# An antibody Fv against a MoaD/ThiS family protein

The target, a MoaD/ThiS family protein from Maribrevibacterium harenarium: MTCVKPLIRVSLSKKPACSPSKGVKVVIGVVPMKINVLFFASAKDVFRCAATDVVLEEACTVLALKQQLASQFDVPLAEVEKLRASIDQDFARDEDLVDPQQHREVALFPPVTGG

The starting antibody Fv: VH: QVQLVQSGAEVKKPGASVKVSCKASGYTFSYSSMSWVRQAPGQGLEWMGVIDPDGDTKYAQKLQGRVTMTTDTSTSTAYMELRSLRSDDTAVYYCARIWLGALNVWGQGTTVTVSS VL: DIQMTQSPSSLSASVGDRVTITCRASEDIDDSLSWYQQKPGKAPKLLIYAASYLQTGVPSRFSGSGSGTDFTLTISSLQPEDFATYYCQQYKYGTTFGQGTKLEIK

This is the structural model for those sequences.
């Protein structure tokens, strides 16, 4: 299920490229990559959706991503900051980096007790 | 690549103890809880307990008092010790990493045989 | 404790068939349910989490649905390698596995 307002940063148009034999896709500047952001449990209620795609121009911290999501979805930052995160199903702290060149997915979910 | 590698098979007599190790690699060990699950021959999966990154544990009620789960963060290794073994403790014992309550990575299993 | 009841206990099906396996929780567990596949002599493998999310690397013929107390795992077009036992697991209130469903390929 997609979100009402996905983040849109940089869109690479699929133009007719140079010849395939010399057509190394030369991307000048940033190569924007999609990160699939998933919301679980009460996080779905906070964002009113189950998932969104985010285009990152460069690596950012989990905290910075949370802050951007709070702004883009117009939800209180305090509600977002208390969510736990994972990067590619590996738990992450606010200071850990989401790198669009290496990662595919960030999940946000409430703290859970009992493991 | 996330991987859990368990210690080898054990043969024990009733009344003995067994300690199974589970060495993790490919992720930050101290961020994730570890669950232990066993499976008797021809039977289903039975949850044994969980240890969280802070060392807090919760055990299945039927095993309370006989099981101890620990971790050693310096070696990225989880341990499960089951004491006062009985023949019905014969099973394959698995460690599994918890993500969102699901068990997203499993060890290869350790066969423990209690012969009486 | 929450009881998890799978149906059927076993079934046989042919390659290409659509297969459904159900799991019923004794209490409302929202979407806190996962599905596992276990082949003989192997550890279980996560297929579906949060009732309906497909684990990375799992073929798209697998899908999950449901919330509350009634959940379904579906294989849309059965393949020979899908011979296995399937387990559900709830994780809202501790952890409980279903008793398993053995899928045999005709």
């Amino acid at each position: 299920m997609t979100c009402v307002k996905p983040l849109i940063r940089v869109s690479l148009s699929k133009k007719p490229a140079c010849s395939p034999s010399k057509g190394v896709k030369v991307v000048i500047g940033v190569v924007p990559m999609k990160i699939n952001v998933l919301f679980f449990a009460s996080a779905k209620d906070v964002f009113r959706c189950a998932a969104t795609d985010v285009v990152l121009e460069e690596a950012c911290t989990v905290l910075a991503l949370k802050q951007q999501l709070a702004s883009q979805f117009d939800v209180p930052l305090a509600e977002v900051e208390k969510l736990r995160a994972s990067i590619d199903q590996d738990f992450a702290r606010d200071e850990d980096l989401v790198d669009p060149q290496q990662h595919r997915e960030v999940a946000l979910f409430p703290p859970v007790t009992g493991g | 690549q996330v991987q859990l590698v368990q210690s080898g098979a054990e043969v024990k007599k009733p009344g003995a103890s067994v300690k199974v190790s589970c060495k993790a690699s490919g992720y930050t060990f101290s961020y994730s809880s570890m669950s232990w699950v066993r499976q008797a021959p021809g039977q289903g999966l039975e949850w044994m307990g969980v240890i969280d990154p802070d060392g807090d544990t919760k055990y299945a009620q039927k095993l309370q008092g006989r099981v101890t789960m620990t971790t050693d963060t310096s070696t990225s290794t989880a341990y499960m010790e089951l004491r006062s073994l009985r023949s019905d403790d014969t099973a394959v014992y698995y460690c599994a990493r918890i993500w969102l309550g699901a068990l997203n990575v499993w060890g290869q299993g350790t066969t423990v045989t209690v012969s009486s | 404790d929450i009881q998890m009841t799978q149906s059927p206990s076993s079934l046989s099906a042919s390659v290409g068939d659509r297969v459904t396996i159900t799991c019923r929780a004794s209490e409302d567990i929202d979407d806190s349910l996962s599905w596992y596949q276990q082949k003989p002599g192997k550890a279980p493998k996560l297929l579906i989490y949060a009732a309906s999310y497909l684990q990375t690397g799992v073929p798209s013929r697998f899908s999950g649905s449901g919330s509350g107390t009634d959940f379904t795992l579906t294989i849309s077009s059965l393949q020979p390698e899908d011979f296995a036992t399937y387990y559900c697991q709830q994780y809202k209130y501790g952890t409980t596995f279903g008793q398993g469903t053995k899928l045999e390929i005709k």

The site combines strand residues, including L38, F40, S86 and F109, with a loop carrying Q89, D90, F91, R93 and D96. A helix contributes K44. Target residues have no prefix, while binder residues take H: or L: for the heavy or light chain. Numbering is sequential along each chain and follows no antibody scheme.

At the start, the heavy chain meets both loop and strands, and the light chain gathers mainly around F40. Each mutant is built on the best design so far, the incumbent, and judged against it. Every structure and binding outcome here is computed, and none is measured.

## CDR-H3 at Q89 and its neighbours

The first mutant models H:R97→L, which appears to impair binding. The arginine, in CDR-H3, donates a hydrogen bond to the backbone of Q89 and forms a salt bridge with D90. Leucine can do neither, which probably explains the loss, although the mutant cannot be placed reliably on the target.

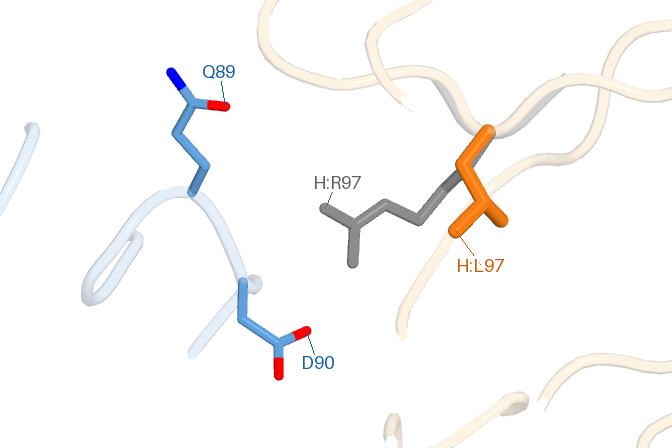
H:R97→L is laid onto the earlier pose beside Q89 and D90, with the old side chain gray, the new one orange and target residues blue. Each close-up shows one of several predicted models, with close polar atoms joined by dashes; the description keeps to bonds found in a majority of the models.

The binder bearing H:W99→N is predicted to hold the target far less well than the incumbent. This CDR-H3 tryptophan lies against F40, S86, Q89 and F91 and hydrogen-bonds to S86. No dependable pose emerges with asparagine, which is presumably too small and polar to bridge strands and loop as the ring does.

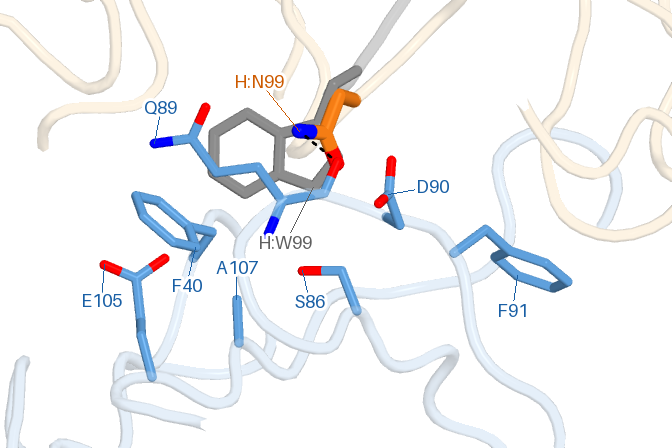
H:W99→N is shown with target residues including F40, S86, Q89 and F91.

## Around F40 and F91

After L:Y49→W, the modelled interface is plausibly less stable. The tyrosine is a framework residue that rests against F40. Tryptophan keeps the aromatic character, so its bulk or shape may be at fault, but the pose is too uncertain to tell.

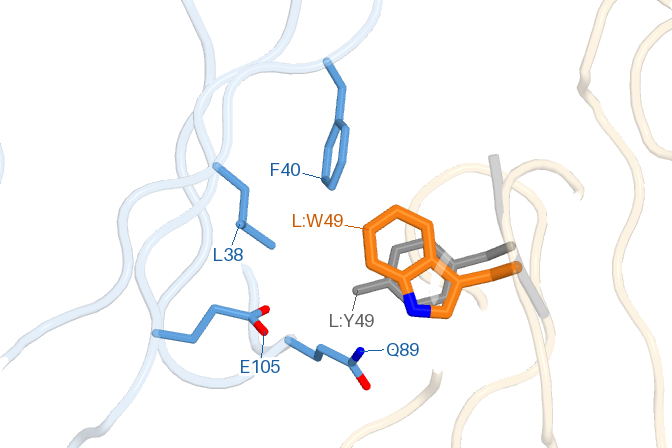
L:Y49→W is shown with L38, F40, Q89 and E105.

With H:S32→V, predicted binding drops. This CDR-H1 serine only grazes F91, and the valine mutant has no trustworthy pose. The contacts do not explain the result.

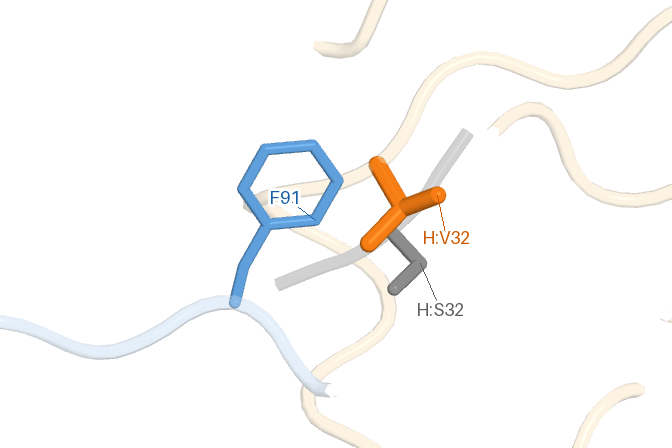
H:S32→V is shown beside F91.

For L:Y53→W, computed affinity is lower than the incumbent's. The CDR-L2 tyrosine covers L38 and F40. A larger ring may fit this hydrophobic patch poorly, though the model gives no firm placement to check.

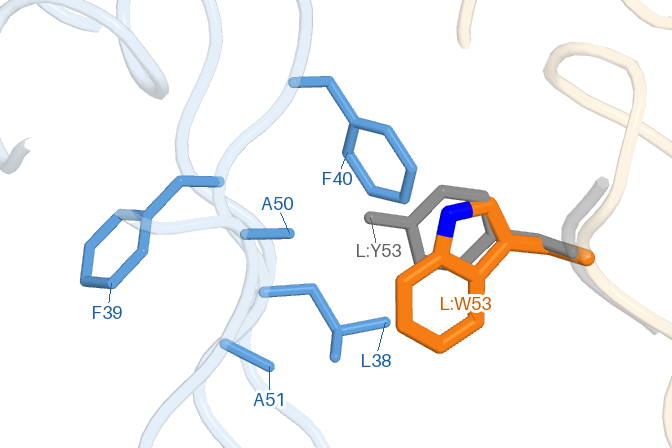
L:Y53→W is shown with target residues L38, F39, F40, A50 and A51.

## CDR-H3 from D90 to F109

Modelling H:R97→D suggests that it weakens binding. Aspartate cannot donate the arginine's hydrogen bond to the Q89 backbone, and it replaces the positive partner of D90 with a like charge. Repulsion is a reasonable inference, but the mutant's pose is unresolved.

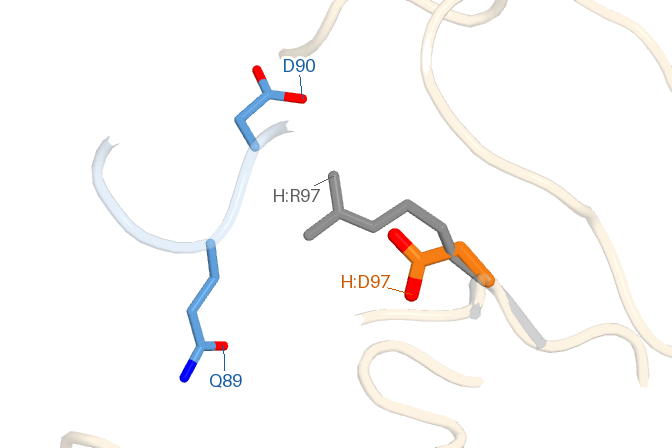
H:R97→D is laid onto the earlier pose beside Q89 and D90.

The binder carrying H:L100→Y is expected to bind about as well as the incumbent. Leucine contacts F40 and F109, and tyrosine keeps both while also reaching V112. The position seems to have room for a larger side chain, yet the added contact brings no clear benefit, and leucine stays.

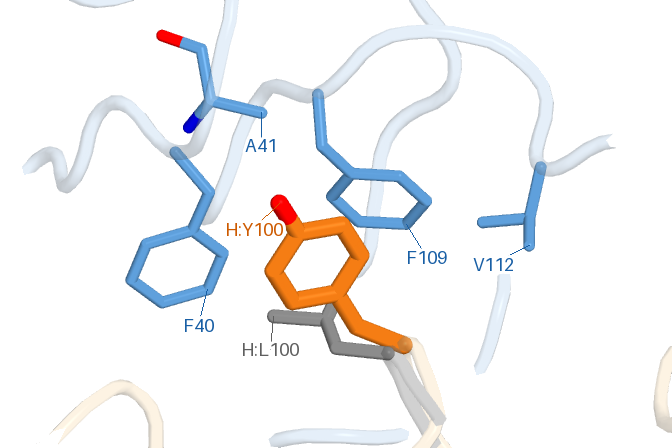
H:L100→Y is shown with F40, A41, F109 and V112.

## The strand surface

The predicted interface after L:Y53→D is plausibly less stable. The ring that covers L38 and F40 gives way to a short carboxylate, and no convincing pose results. Charge is costly to bury against nonpolar groups. Since tryptophan also loses here, the patch seems to favor a ring of about tyrosine's size.

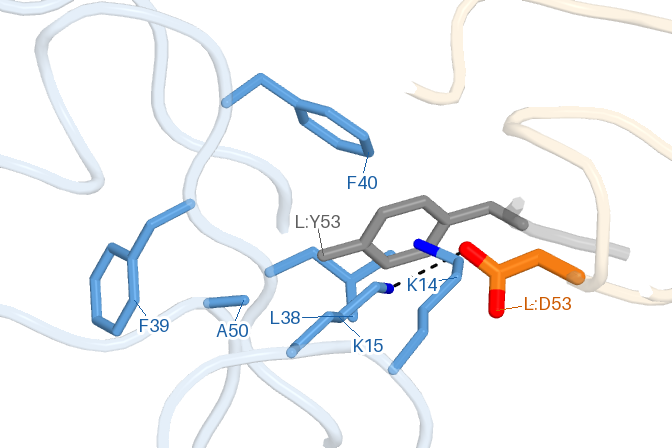
L:Y53→D is shown with target residues including L38, F39, F40 and A50.

With H:W99→Y, binding rises in the model, and this mutant becomes the incumbent. Tyrosine keeps the hydrogen bond to S86 and the packing against S86, Q89 and F91, but gives up F40. Elsewhere, H:T28 gains backbone and side-chain hydrogen bonds to D90, H:L100 reaches F91, and H:R97 loses its salt bridge with D90. The smaller ring may let the heavy chain settle better against the loop while supplying the aromatic surface that asparagine lacks.

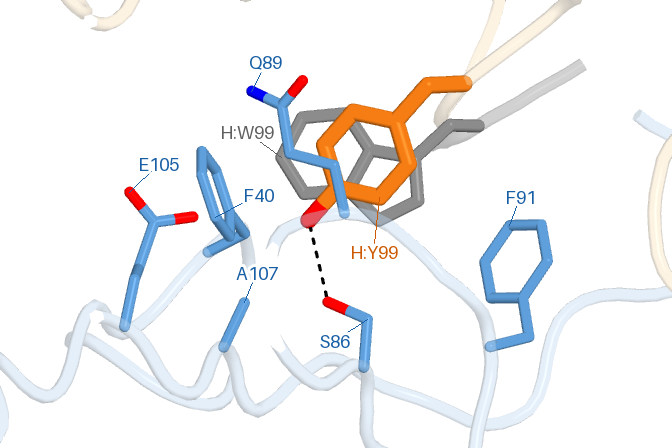
H:W99→Y is shown with target residues including F40, S86, Q89 and F91.

The mutant L:A50→F has higher predicted affinity than the incumbent and is carried forward. Both side chains touch F40 from CDR-L2, but phenylalanine offers a whole ring where alanine offers a methyl group. H:Y99 now meets F40 as well. Fuller burial of that target ring is the likely source of the gain.

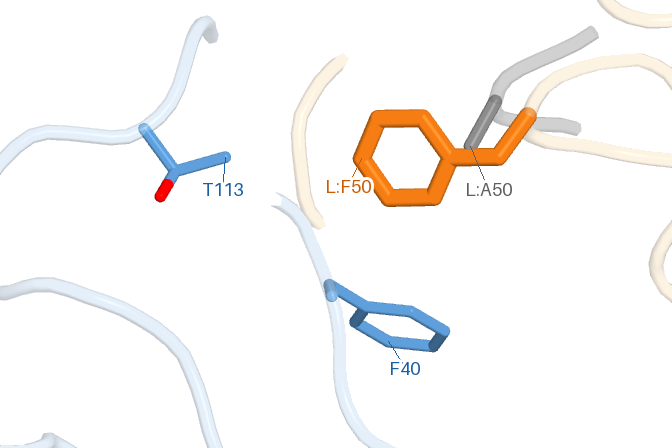
L:A50→F is shown with F40 and T113.

## CDR-H1 and the target loop

The change modelled next, H:Y31→R, appears to enhance binding and is kept. Tyrosine lies against F91. Arginine preserves that contact and adds a hydrogen bond to the F91 backbone and a salt bridge with D96. It also brings its positive charge close to R93, a cost that the new polar bonds seem to outweigh.

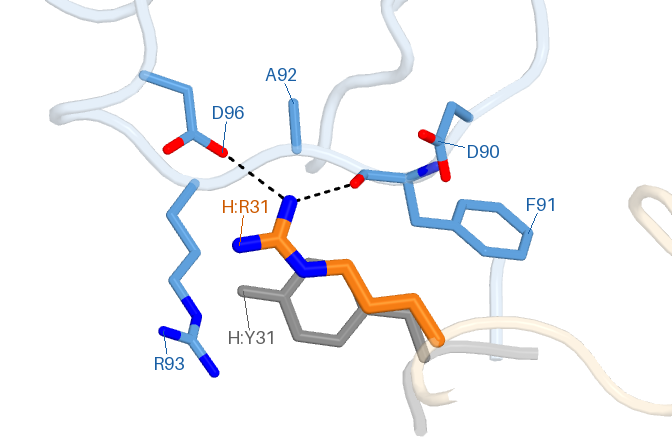
H:Y31→R is shown with D90, F91, A92, R93 and D96.

## The light-chain framework at F40

The binder bearing L:Y49→D is predicted to bind less well than the incumbent. Where tyrosine leans on F40, aspartate finds no lasting contact, and the pose shifts. H:Y99 leaves F40, H:L100 leaves F91, and L:Y53 loses a hydrogen bond that it makes to the F39 backbone in the incumbent. The framework tyrosine apparently helps position the other contacts.

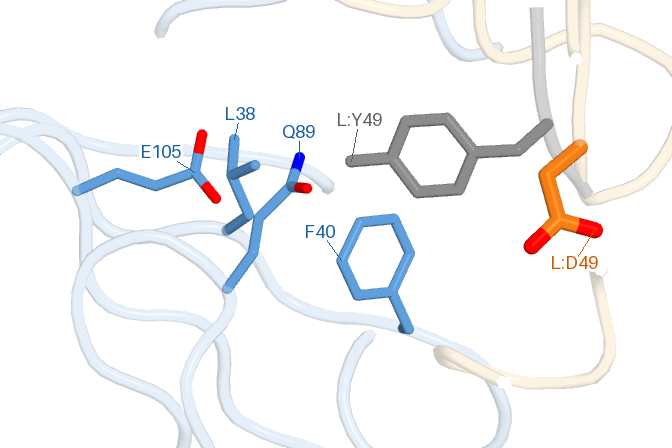
L:Y49→D is shown with L38, F40, Q89 and E105.

When L:Y49→W is repeated on the present incumbent, the computed interface is again plausibly less stable. Tryptophan touches F40, as tyrosine does, but H:Y99 loses its own contact with that residue. The larger ring may disturb the way the two chains share F40, and tyrosine is retained.

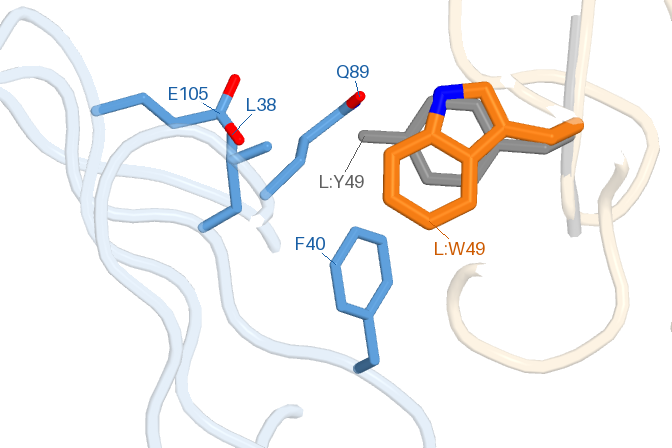
L:Y49→W is shown among L38, F40, Q89 and E105.

## The Q89 backbone

With H:R97→K, modelled binding rises, and the mutant becomes the incumbent. The arginine no longer pairs with D90 at this stage, and lysine keeps its one remaining contact, the hydrogen bond to the Q89 backbone. Lysine may make that bond with an easier fit, but the unchanged contacts do not account for the gain.

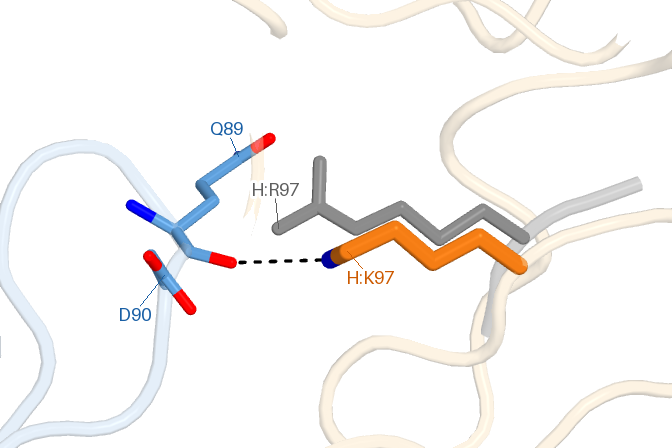
H:R97→K is shown with Q89 and D90.

For H:K97→L, predicted affinity is far lower than the incumbent's, so lysine stays. Leucine loses the bond to the Q89 backbone and makes no persistent contact of its own. H:Y27 picks up a hydrogen bond to that backbone, while H:Y99 comes away from F40. Together with the earlier mutants at this position, the result suggests a need for a long, positively charged hydrogen-bond donor.

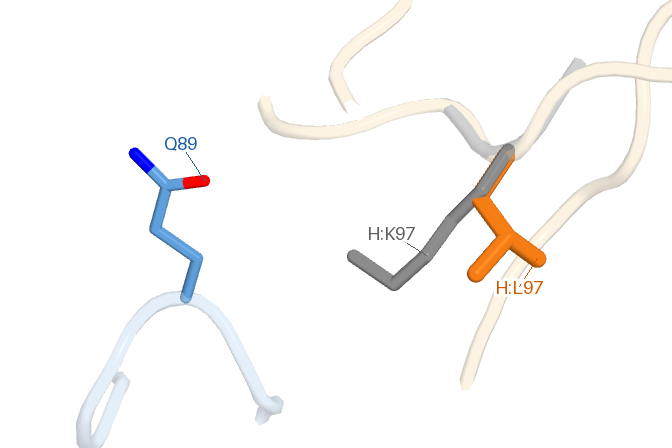
H:K97→L is shown beside Q89.

## The interface as a whole

The best design carries H:Y31→R/H:R97→K/H:W99→Y/L:A50→F. It is predicted to bind far better than the starting Fv, and its interface is modelled with confidence.

Its sequence: VH: QVQLVQSGAEVKKPGASVKVSCKASGYTFSRSSMSWVRQAPGQGLEWMGVIDPDGDTKYAQKLQGRVTMTTDTSTSTAYMELRSLRSDDTAVYYCAKIYLGALNVWGQGTTVTVSS VL: DIQMTQSPSSLSASVGDRVTITCRASEDIDDSLSWYQQKPGKAPKLLIYFASYLQTGVPSRFSGSGSGTDFTLTISSLQPEDFATYYCQQYKYGTTFGQGTKLEIK

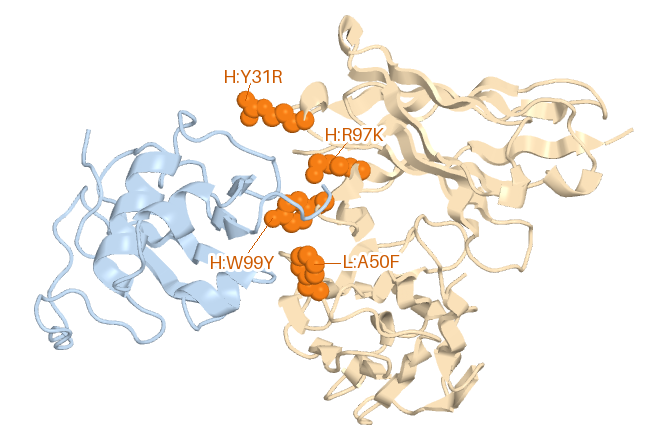
The final complex is shown with the target pale blue, the binder pale orange and the side chains that differ from the start as orange spheres.

On the strands, the predictions favor enclosing F40 with aromatic and hydrophobic side chains: L:Y49, L:F50, L:Y53, H:Y99 and H:L100. Tyrosine is preferred to tryptophan at L:49, L:53 and H:99, and at H:99 it also hydrogen-bonds to S86. H:100 accepts leucine or tyrosine about equally.

Along the loop, they favor positively charged donors that reach the target backbone: lysine at H:97 for Q89, and arginine at H:31 for F91, with a salt bridge to D96. The final model also has H:T28 bonding to D90, H:N104 and L:Q55 bonding to Q89, and L:D31 pairing with K44, though no mutant tests these positions.

The predictions argue against aspartate or tryptophan at L:49 and L:53, and against valine in place of H:S32. They also disfavor aspartate at H:97, and the largest predicted losses come from replacing the lysine there with leucine or the ring at H:99 with asparagine.